Side-chain changes in a nanobody against a mycobacterial amidase

The starting design is a nanobody (VHH) modelled against a loop-rich patch of an amidase from an unclassified Mycobacterium. The target sequence may represent one domain of the protein. All structures and binding changes described here come from computation, with no laboratory measurement.

Target: MTRKHLVWLALGVLVLAGCSTSRPSAGVGAPSVSMSATAPAGPVSGNQVNIDEFAFVPLTLTVAAGTTVTWTNHDEEPHTVAASDGSFRSPGMGTGGTFSHTFSAPGKFDYICSIHPMMHGTVVVTS

Starting nanobody: QVQLQESGGGLVQPGGSLRLSCAASGTLSRTGGLGWYRQAPGKERELVASINGLDNTYYAESVEGRFTISRDNVKNTLYLQMNSLKPEDTAMYYCRDFRHKSWGQGTQVTVSS

Predicted complex (target, then binder):
């Protein structure tokens, strides 16, 4: 067993307001926004659907018109995303594969995996 | 490696009912996909019903409303309840865990009029 984590950091700079609790309204000039912005490696959450364990997660995703939604397959098995109204259809996605579609008009878009049709999901697009 | 054993087949008159069971020697995937397939003589194997870990289901059009897939996580068993059976339902029936490629021996269902 090695015990090399002699960690000397922590120097006093305790906590500059990190950020986790930006509740205050004080944020007037602080668009703590959600700095969300910390440039995540991928799209902001809320416009992604993960495919895992033969399911689409989340089962229902709500986005504004104009949003691009990205599906990512985390299963070892291939999956597809096929709209019930025919408006979009992915090729087969192997592990780590992705598919994206931009929803330009409001509506409710149900879809399935065409290989495993018990897998279903919905994107609700608002104006 | 999971071994699957189907049971509950038999000879039944049209309009009758059967319940098929599929027991696994290991744990069936509770969060993966499970399904029942059938193969009639001279035909290719077809998916009849499937279910995932969220209990979302699929039924082939030819059996929808007559067949019900379910599973019992305590007994580690997949079921297919088959009602209003027709001669065209005659086939060998197989269960499958979609994460595994092997097939069991199947159980024969014969609907004779």
């Amino acid at each position: 067993m090695t015990r090399k984590h002699l960690v000397w950091l922590a120097l006093g700079v305790l906590v500059l307001a990190g950020c986790s609790t930006s509740r205050p309204s004080a944020g007037v000039g602080a668009p703590s926004v959600s700095m969300s912005a910390t440039a995540p490696a991928g799209p902001v959450s809320g416009n992604q659907v993960n495919i895992d364990e033969f399911a689409f997660v989340p089962l229902t995703l709500t986005v504004a018109a104009g949003t691009t939604v990205t599906w990512t397959n985390h299963d070892e098995e291939p999956h597809t995303v096929a709209a019930s109204d025919g408006s979009f259809r992915s090729p087969g996605m192997g592990t780590g594969g992705t598919f994206s579609h931009t929803f330009s008009a409001p509506g409710k878009f149900d879809y399935i995996c065409s290989i495993h049709p018990m897998m279903h999901g919905t994107v609700v697009v608002t104006s | 490696q999971v071994q699957l054993q189907e049971s509950g087949g038999g000879l039944v008159q049209p309009g009758g009912s059967l319940r098929l069971s599929c027991a696994a020697s290991g744990t069936l995937s509770r969060t993966g996909g499970l399904g029942w397939y059938r193969q009639a003589p001279g035909k290719e194997r077809e998916l009849v019903a499937s279910i995932n870990g969220l209990d979302n289901t699929y039924y082939a059009e030819s059996v929808e409303g007559r067949f019900t897939i379910s599973r019992d996580n305590v007994k580690n068993t997949l079921y297919l309840q088959m009602n209003s059976l027709k001669p065209e339902d005659t086939a060998m029936y197989y269960c499958r865990d979609f994460r595994h490629k092997s097939w069991g021996q199947g159980t024969q269902v014969t609907v004779s009029s």

Residues are numbered sequentially along each chain, without an antibody numbering scheme. The binder's CDR1 places Thr31 against target Glu53, with a hydrogen bond. In CDR2, Asn52 hydrogen-bonds to the backbone of target Phe54 and touches Met118, while Leu54 rests on target Ala55, Asn56 on His120, and Tyr58 on Pro117 and Met118. Framework Leu47 also meets Pro117. In CDR3, Phe98 and Arg99 lie against target Phe54, and Arg99 forms a salt bridge with Asp75.

The first step, F98Y, adds a hydroxyl to a binder ring that contacts target Phe54, His116 and Met118. The change is predicted to strengthen binding and is carried forward. Tyr98 keeps the same partners, so its own contacts do not explain the gain. Small adjustments nearby may contribute: binder Ser50 now meets Met118 and Arg99 pairs with Glu77, although Thr31 loses its hydrogen bond.

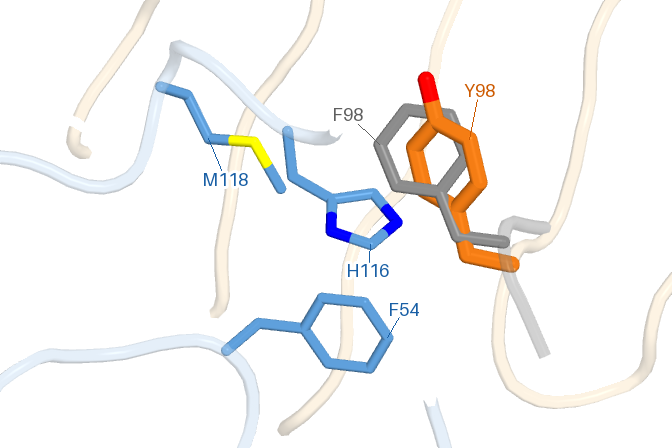
F98Y beside target Phe54, His116 and Met118, with the old binder laid onto the new pose; close-ups show old side chains in gray, new ones in orange and target residues in blue. Here and below, any dashes link polar atoms that lie close in one sampled model; the text goes by what most predictions agree on, which may be fewer bonds.

N56E and Y58K alter CDR2, where Asn56 grazes target Leu59, Met118 and His120, and Tyr58 lies on Pro117 and Met118. The variant is predicted to bind far worse and has no reliable pose. Placing charges against a largely nonpolar patch while removing a ring is a plausible cause, though the two effects cannot be separated.

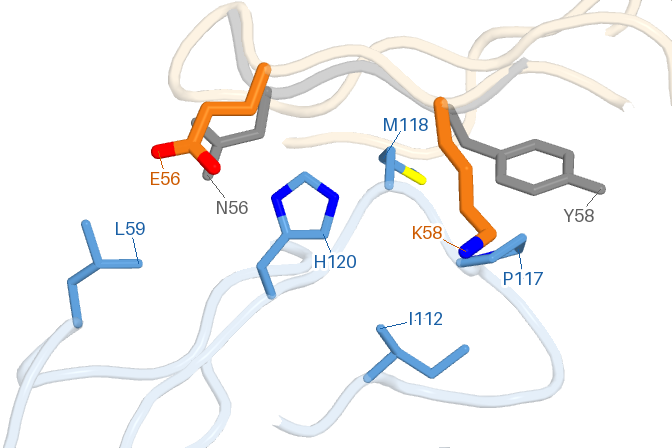
N56E and Y58K laid onto the earlier pose, near target Leu59, Pro117, Met118 and His120.

The next step combines L54H, at the binder leucine resting on target Ala55, with Y58N, at the ring covering Pro117 and Met118. Together they are predicted to weaken binding. The pose shifts and Tyr98 reaches Pro117. His54 still meets Ala55, but Asn58 retains only Pro117, which suggests that a short polar side chain covers this surface poorly.

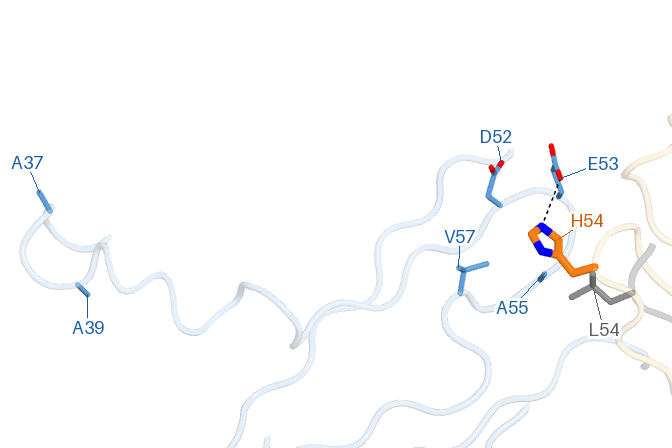
L54H with target Asp52, Glu53, Ala55 and Val57.

G32R puts a long, positive side chain on a CDR1 glycine that only brushes target Phe54. This is predicted to diminish binding. Arg32 contacts Phe54 and forms a salt bridge with Glu77, but binder Arg99 loses Phe54 and its bridges to Asp75 and Glu77. In this pose the two arginines appear to compete for the same site.

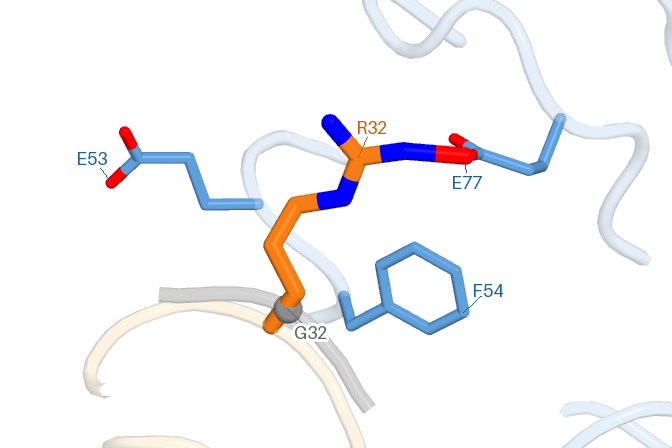
G32R with target Glu53, Phe54 and Glu77.

T31D and G32N change the binder threonine lying against target Glu53 and the adjacent glycine near Phe54. The pair is predicted to weaken binding severely, and the model cannot place the nanobody with confidence. Repulsion between Asp31 and Glu53 would fit, although Asn32 may also disturb the loop.

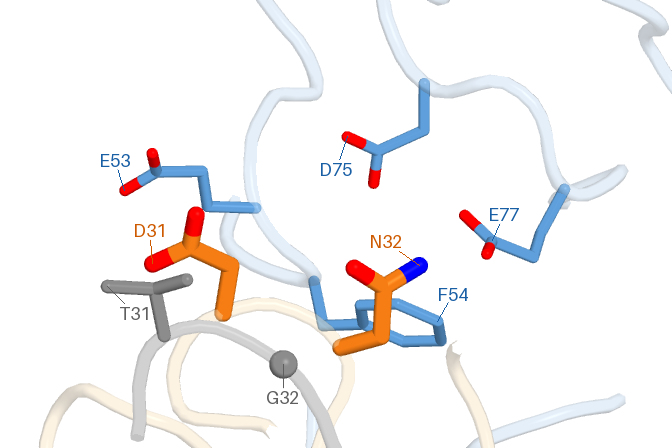
T31D and G32N laid onto the earlier pose, near target Glu53, Phe54, Asp75 and Glu77.

N56R and T57V involve binder residues that both skim target Met118 and His120, with Asn56 also near Leu59. Predicted binding is about the same, and neither change is kept. Arg56 settles against Leu59, Val57 remains peripheral, and binder Lys101 gains a salt bridge with Glu76. Added contacts at the rim evidently need not improve a design.

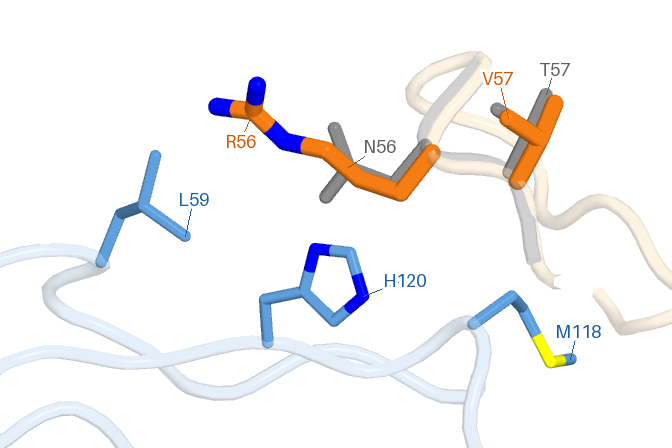
N56R and T57V with target Leu59, Met118 and His120.

In the following step, I51H and T57D replace CDR2 residues that make only glancing contact with target Met118 and, for Thr57, His120. The result is predicted to bind much worse, with no dependable pose. Such slight contacts hardly explain the loss. Ile51 usually points into a nanobody's core, so histidine may disrupt the loop's support, and the new negative charge could also matter.

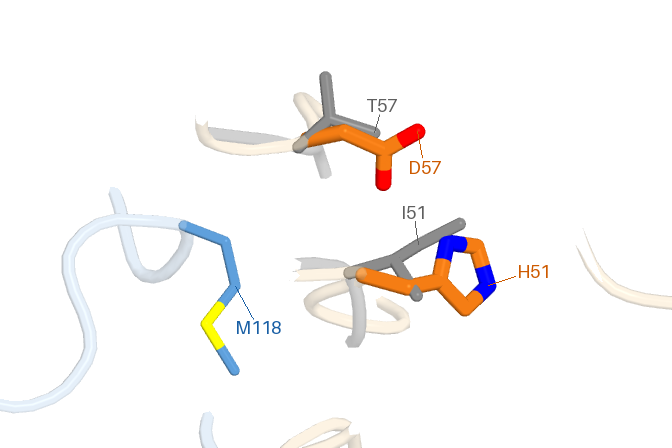
I51H and T57D laid onto the earlier pose, near target Met118.

T57S removes a methyl group from the same threonine at the edge of target Met118 and His120. Predicted binding is essentially unchanged, and the best design so far stands. Ser57 makes the same faint contacts. Taken with the valine variant, this suggests that the position tolerates modest, uncharged replacements.

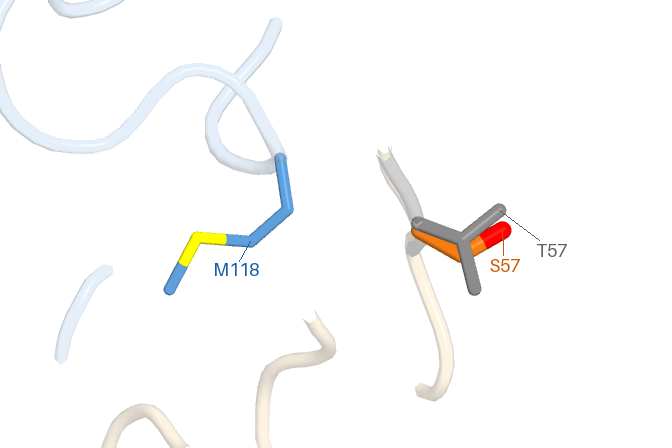
T57S beside target Met118.

S50Y enlarges a binder serine that contacts target Met118, while Y58F removes the hydroxyl from the ring over Pro117 and Met118. This combination is predicted to diminish binding sharply and yields no trustworthy pose. Tyrosine may be too bulky at position 50, though the missing hydroxyl at 58 could share responsibility.

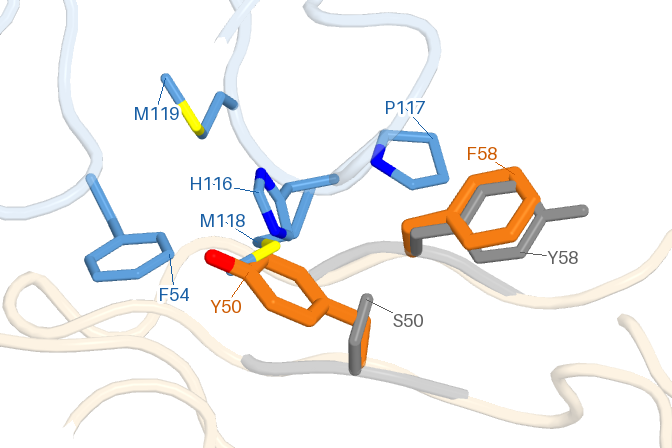
S50Y and Y58F laid onto the earlier pose, near target Phe54, His116, Pro117 and Met118.

G32R is next paired with S50V, changing the binder glycine near target Phe54 and the serine against Met118. The pair is predicted to boost binding, and both changes enter the best design so far. The pose shifts, with Val50 contacting both Phe54 and Met118 and Arg32 merely grazing Glu53. The backbone of binder Gly33 hydrogen-bonds to Glu53, and framework Tyr37 to Glu77. Leu47 trades Pro117 for Phe54, while Asn52 leaves Met118 and Tyr98 leaves His116. Since G32R alone fared worse, valine makes the difference in this pairing, probably because its compact nonpolar side chain suits the surface formed by Phe54 and Met118.

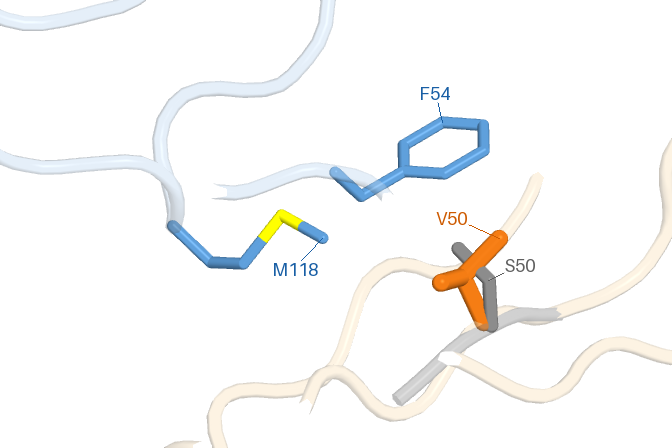
S50V with target Phe54 and Met118, the old binder laid onto the new pose.

L28M changes a CDR1 residue with no stable target contact, and L54G removes the binder side chain now resting on target Leu59. Binding is predicted to stay much as it was, so neither is adopted. Neither new residue holds a contact, the pose shifts, and binder Asn56 loses a hydrogen bond to the Met118 backbone. The leucine at 54 therefore seems dispensable.

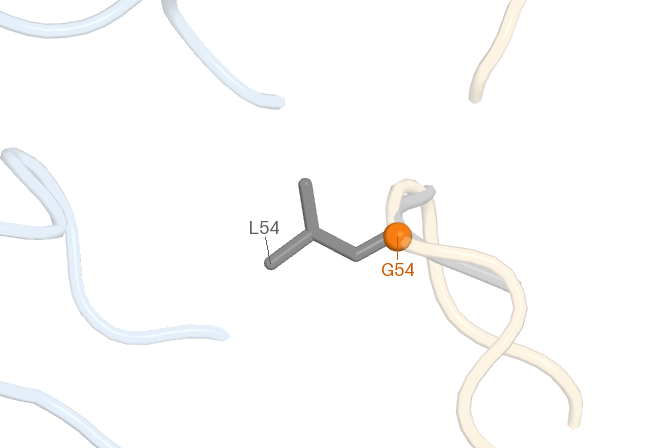
L54G with the old binder laid onto the new pose and no target residue close enough to draw.

Y98R exchanges the CDR3 ring, now against target Glu53 and Phe54, for a positive side chain. This single change is predicted to weaken binding greatly. The pose shifts, and Arg98 forms a salt bridge with Asp75 in place of the ring's contacts. Even beside an acidic loop, a charge pair appears to be a poor substitute for aromatic contact with Phe54.

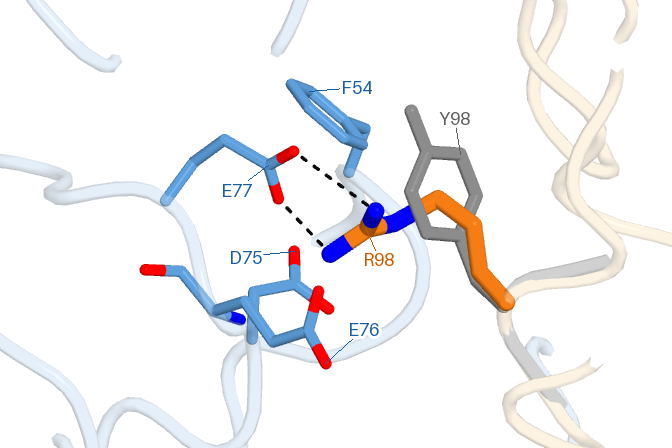
Y98R with target Phe54, Asp75, Glu76 and Glu77, the old binder laid onto the new pose.

L54I and Y58D alter the binder leucine on target Leu59 and the tyrosine now lying over His116 and Met118. The variant is predicted to bind far worse. Ile54 scarcely reaches Leu59, Asp58 keeps only Met118, and Arg32 moves against Glu53. Because position 54 tolerated even glycine, replacing the ring at 58 with a small charged group is the likelier cause.

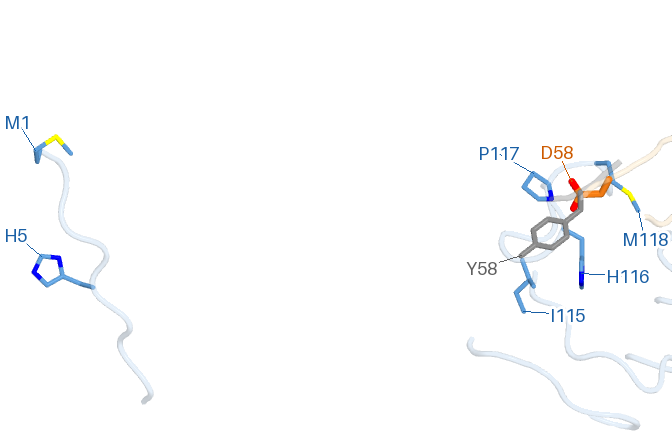
Y58D with target Ile115, His116, Pro117 and Met118.

L28M, again away from the interface, is combined with G33A, at the binder glycine whose backbone hydrogen-bonds to target Glu53. These changes are predicted to strengthen binding, and both are retained. Ala33 preserves the hydrogen bond and adds close contact with Glu53, while binder Tyr98 lets go of Glu53 and Leu54 of Leu59. Met28 still has no lasting contact. The new methyl may fill a small gap and steady the loop, but alanine is not tested alone.

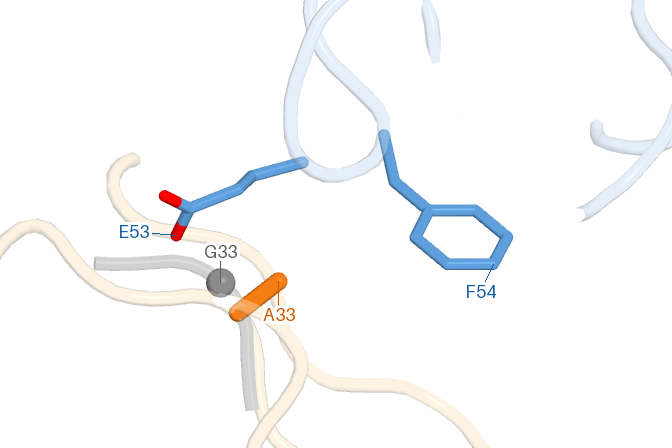
G33A with target Glu53 and Phe54.

N52D and T57G replace the binder asparagine that touches target Phe54 and hydrogen-bonds to its backbone, and the threonine skimming Met118. Together they are predicted to diminish binding drastically, leaving the pose unresolved. Aspartate lacks asparagine's hydrogen-bond-donating amide and brings a negative charge near Glu53, which could explain the loss. Glycine may also loosen CDR2.

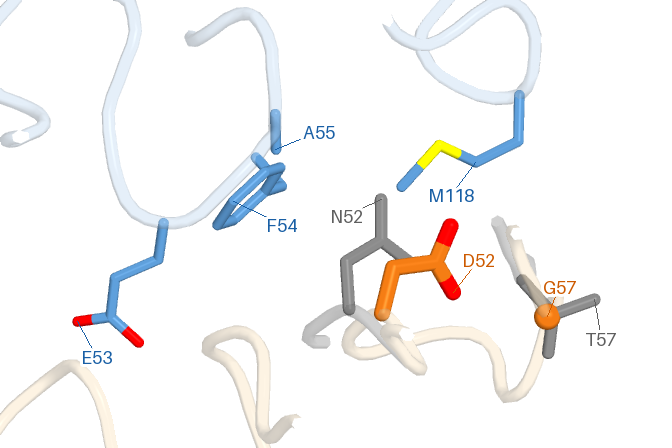
N52D and T57G laid onto the earlier pose, near target Glu53, Phe54, Ala55 and Met118.

Y58F is then paired with R96T. Binder Tyr58 spans target His116, Pro117 and Met118, and Arg96 in CDR3 forms a salt bridge with Glu76. The resulting design is predicted to bind worse. Phe58 no longer reaches His116, and Thr96 has no stable partner. As the pose shifts, binder Ala33 exchanges Glu53 for Phe54 and Tyr37 loses Glu77, while Asn52 meets Met118 and Leu54 meets Ala55. Either the hydroxyl or the salt bridge may have helped hold the earlier orientation.

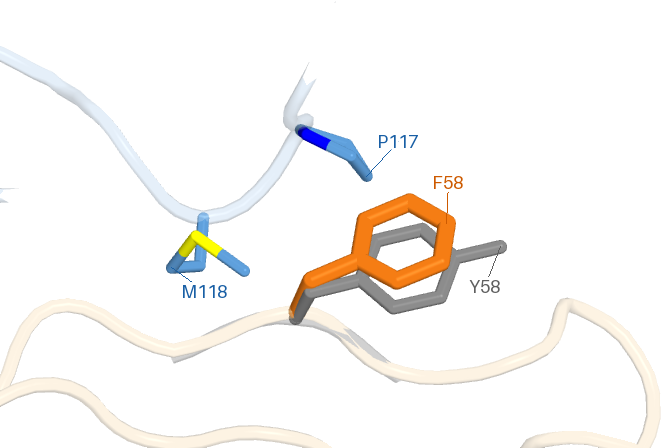
Y58F with target Pro117 and Met118, the old binder laid onto the new pose.

A33Q and Y98W enlarge the binder alanine against target Glu53 and the tyrosine against Phe54. The pair is predicted to weaken binding substantially, and no convincing pose emerges. Crowding around these adjacent target residues is a reasonable explanation, though either change could be responsible.

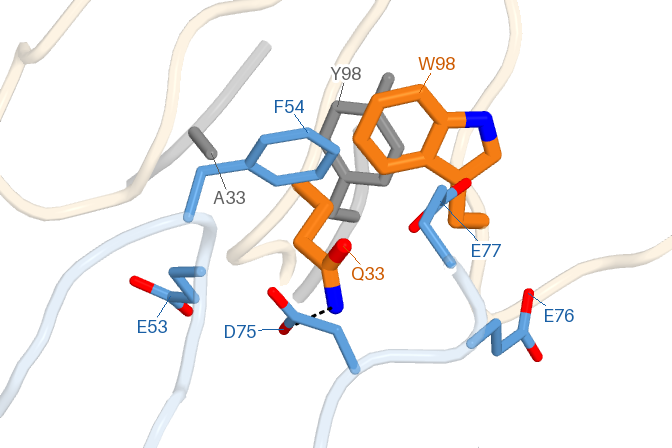
A33Q and Y98W with target Glu53, Phe54, Asp75, Glu76 and Glu77.

The best design overall carries L28M, G32R, G33A, S50V and F98Y. It is predicted to bind far better than the starting nanobody, and its interface is modelled with confidence.

Final nanobody: QVQLQESGGGLVQPGGSLRLSCAASGTMSRTRALGWYRQAPGKERELVAVINGLDNTYYAESVEGRFTISRDNVKNTLYLQMNSLKPEDTAMYYCRDYRHKSWGQGTQVTVSS

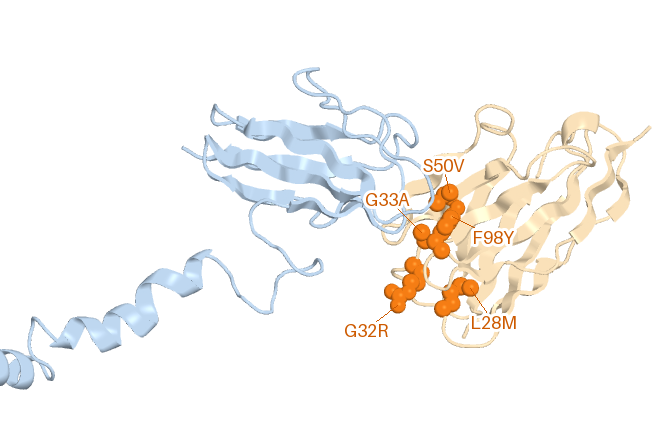
The final complex, with the target in pale blue, the binder in pale orange and side chains that differ from the start as orange spheres.

Against this target, the predictions favor nonpolar cover of Phe54 and the His116 to Met118 loop. The binder supplies it with a compact hydrophobic residue at 50 and tyrosines at 58 and 98, while Asn52 and Asn56 hydrogen-bond to the backbones of Phe54 and Met118, respectively. Around this centre, the preferred design meets the target's acidic residues with a small alanine at 33 and Arg99 against Glu53, Arg96 against Glu76, and Tyr37 against Glu77. Binder positions 28, 54 and 57 appear to contribute little directly.

The predictions disfavor trading the aromatic rings for charged or short polar side chains, and adding a salt bridge at the expense of existing contacts. Variants with new acidic residues in CDR1 or CDR2, or with bulkier residues at 33, 50 or 98 than those in the final design, also fare poorly, although that evidence comes from paired changes and cannot be assigned to single residues.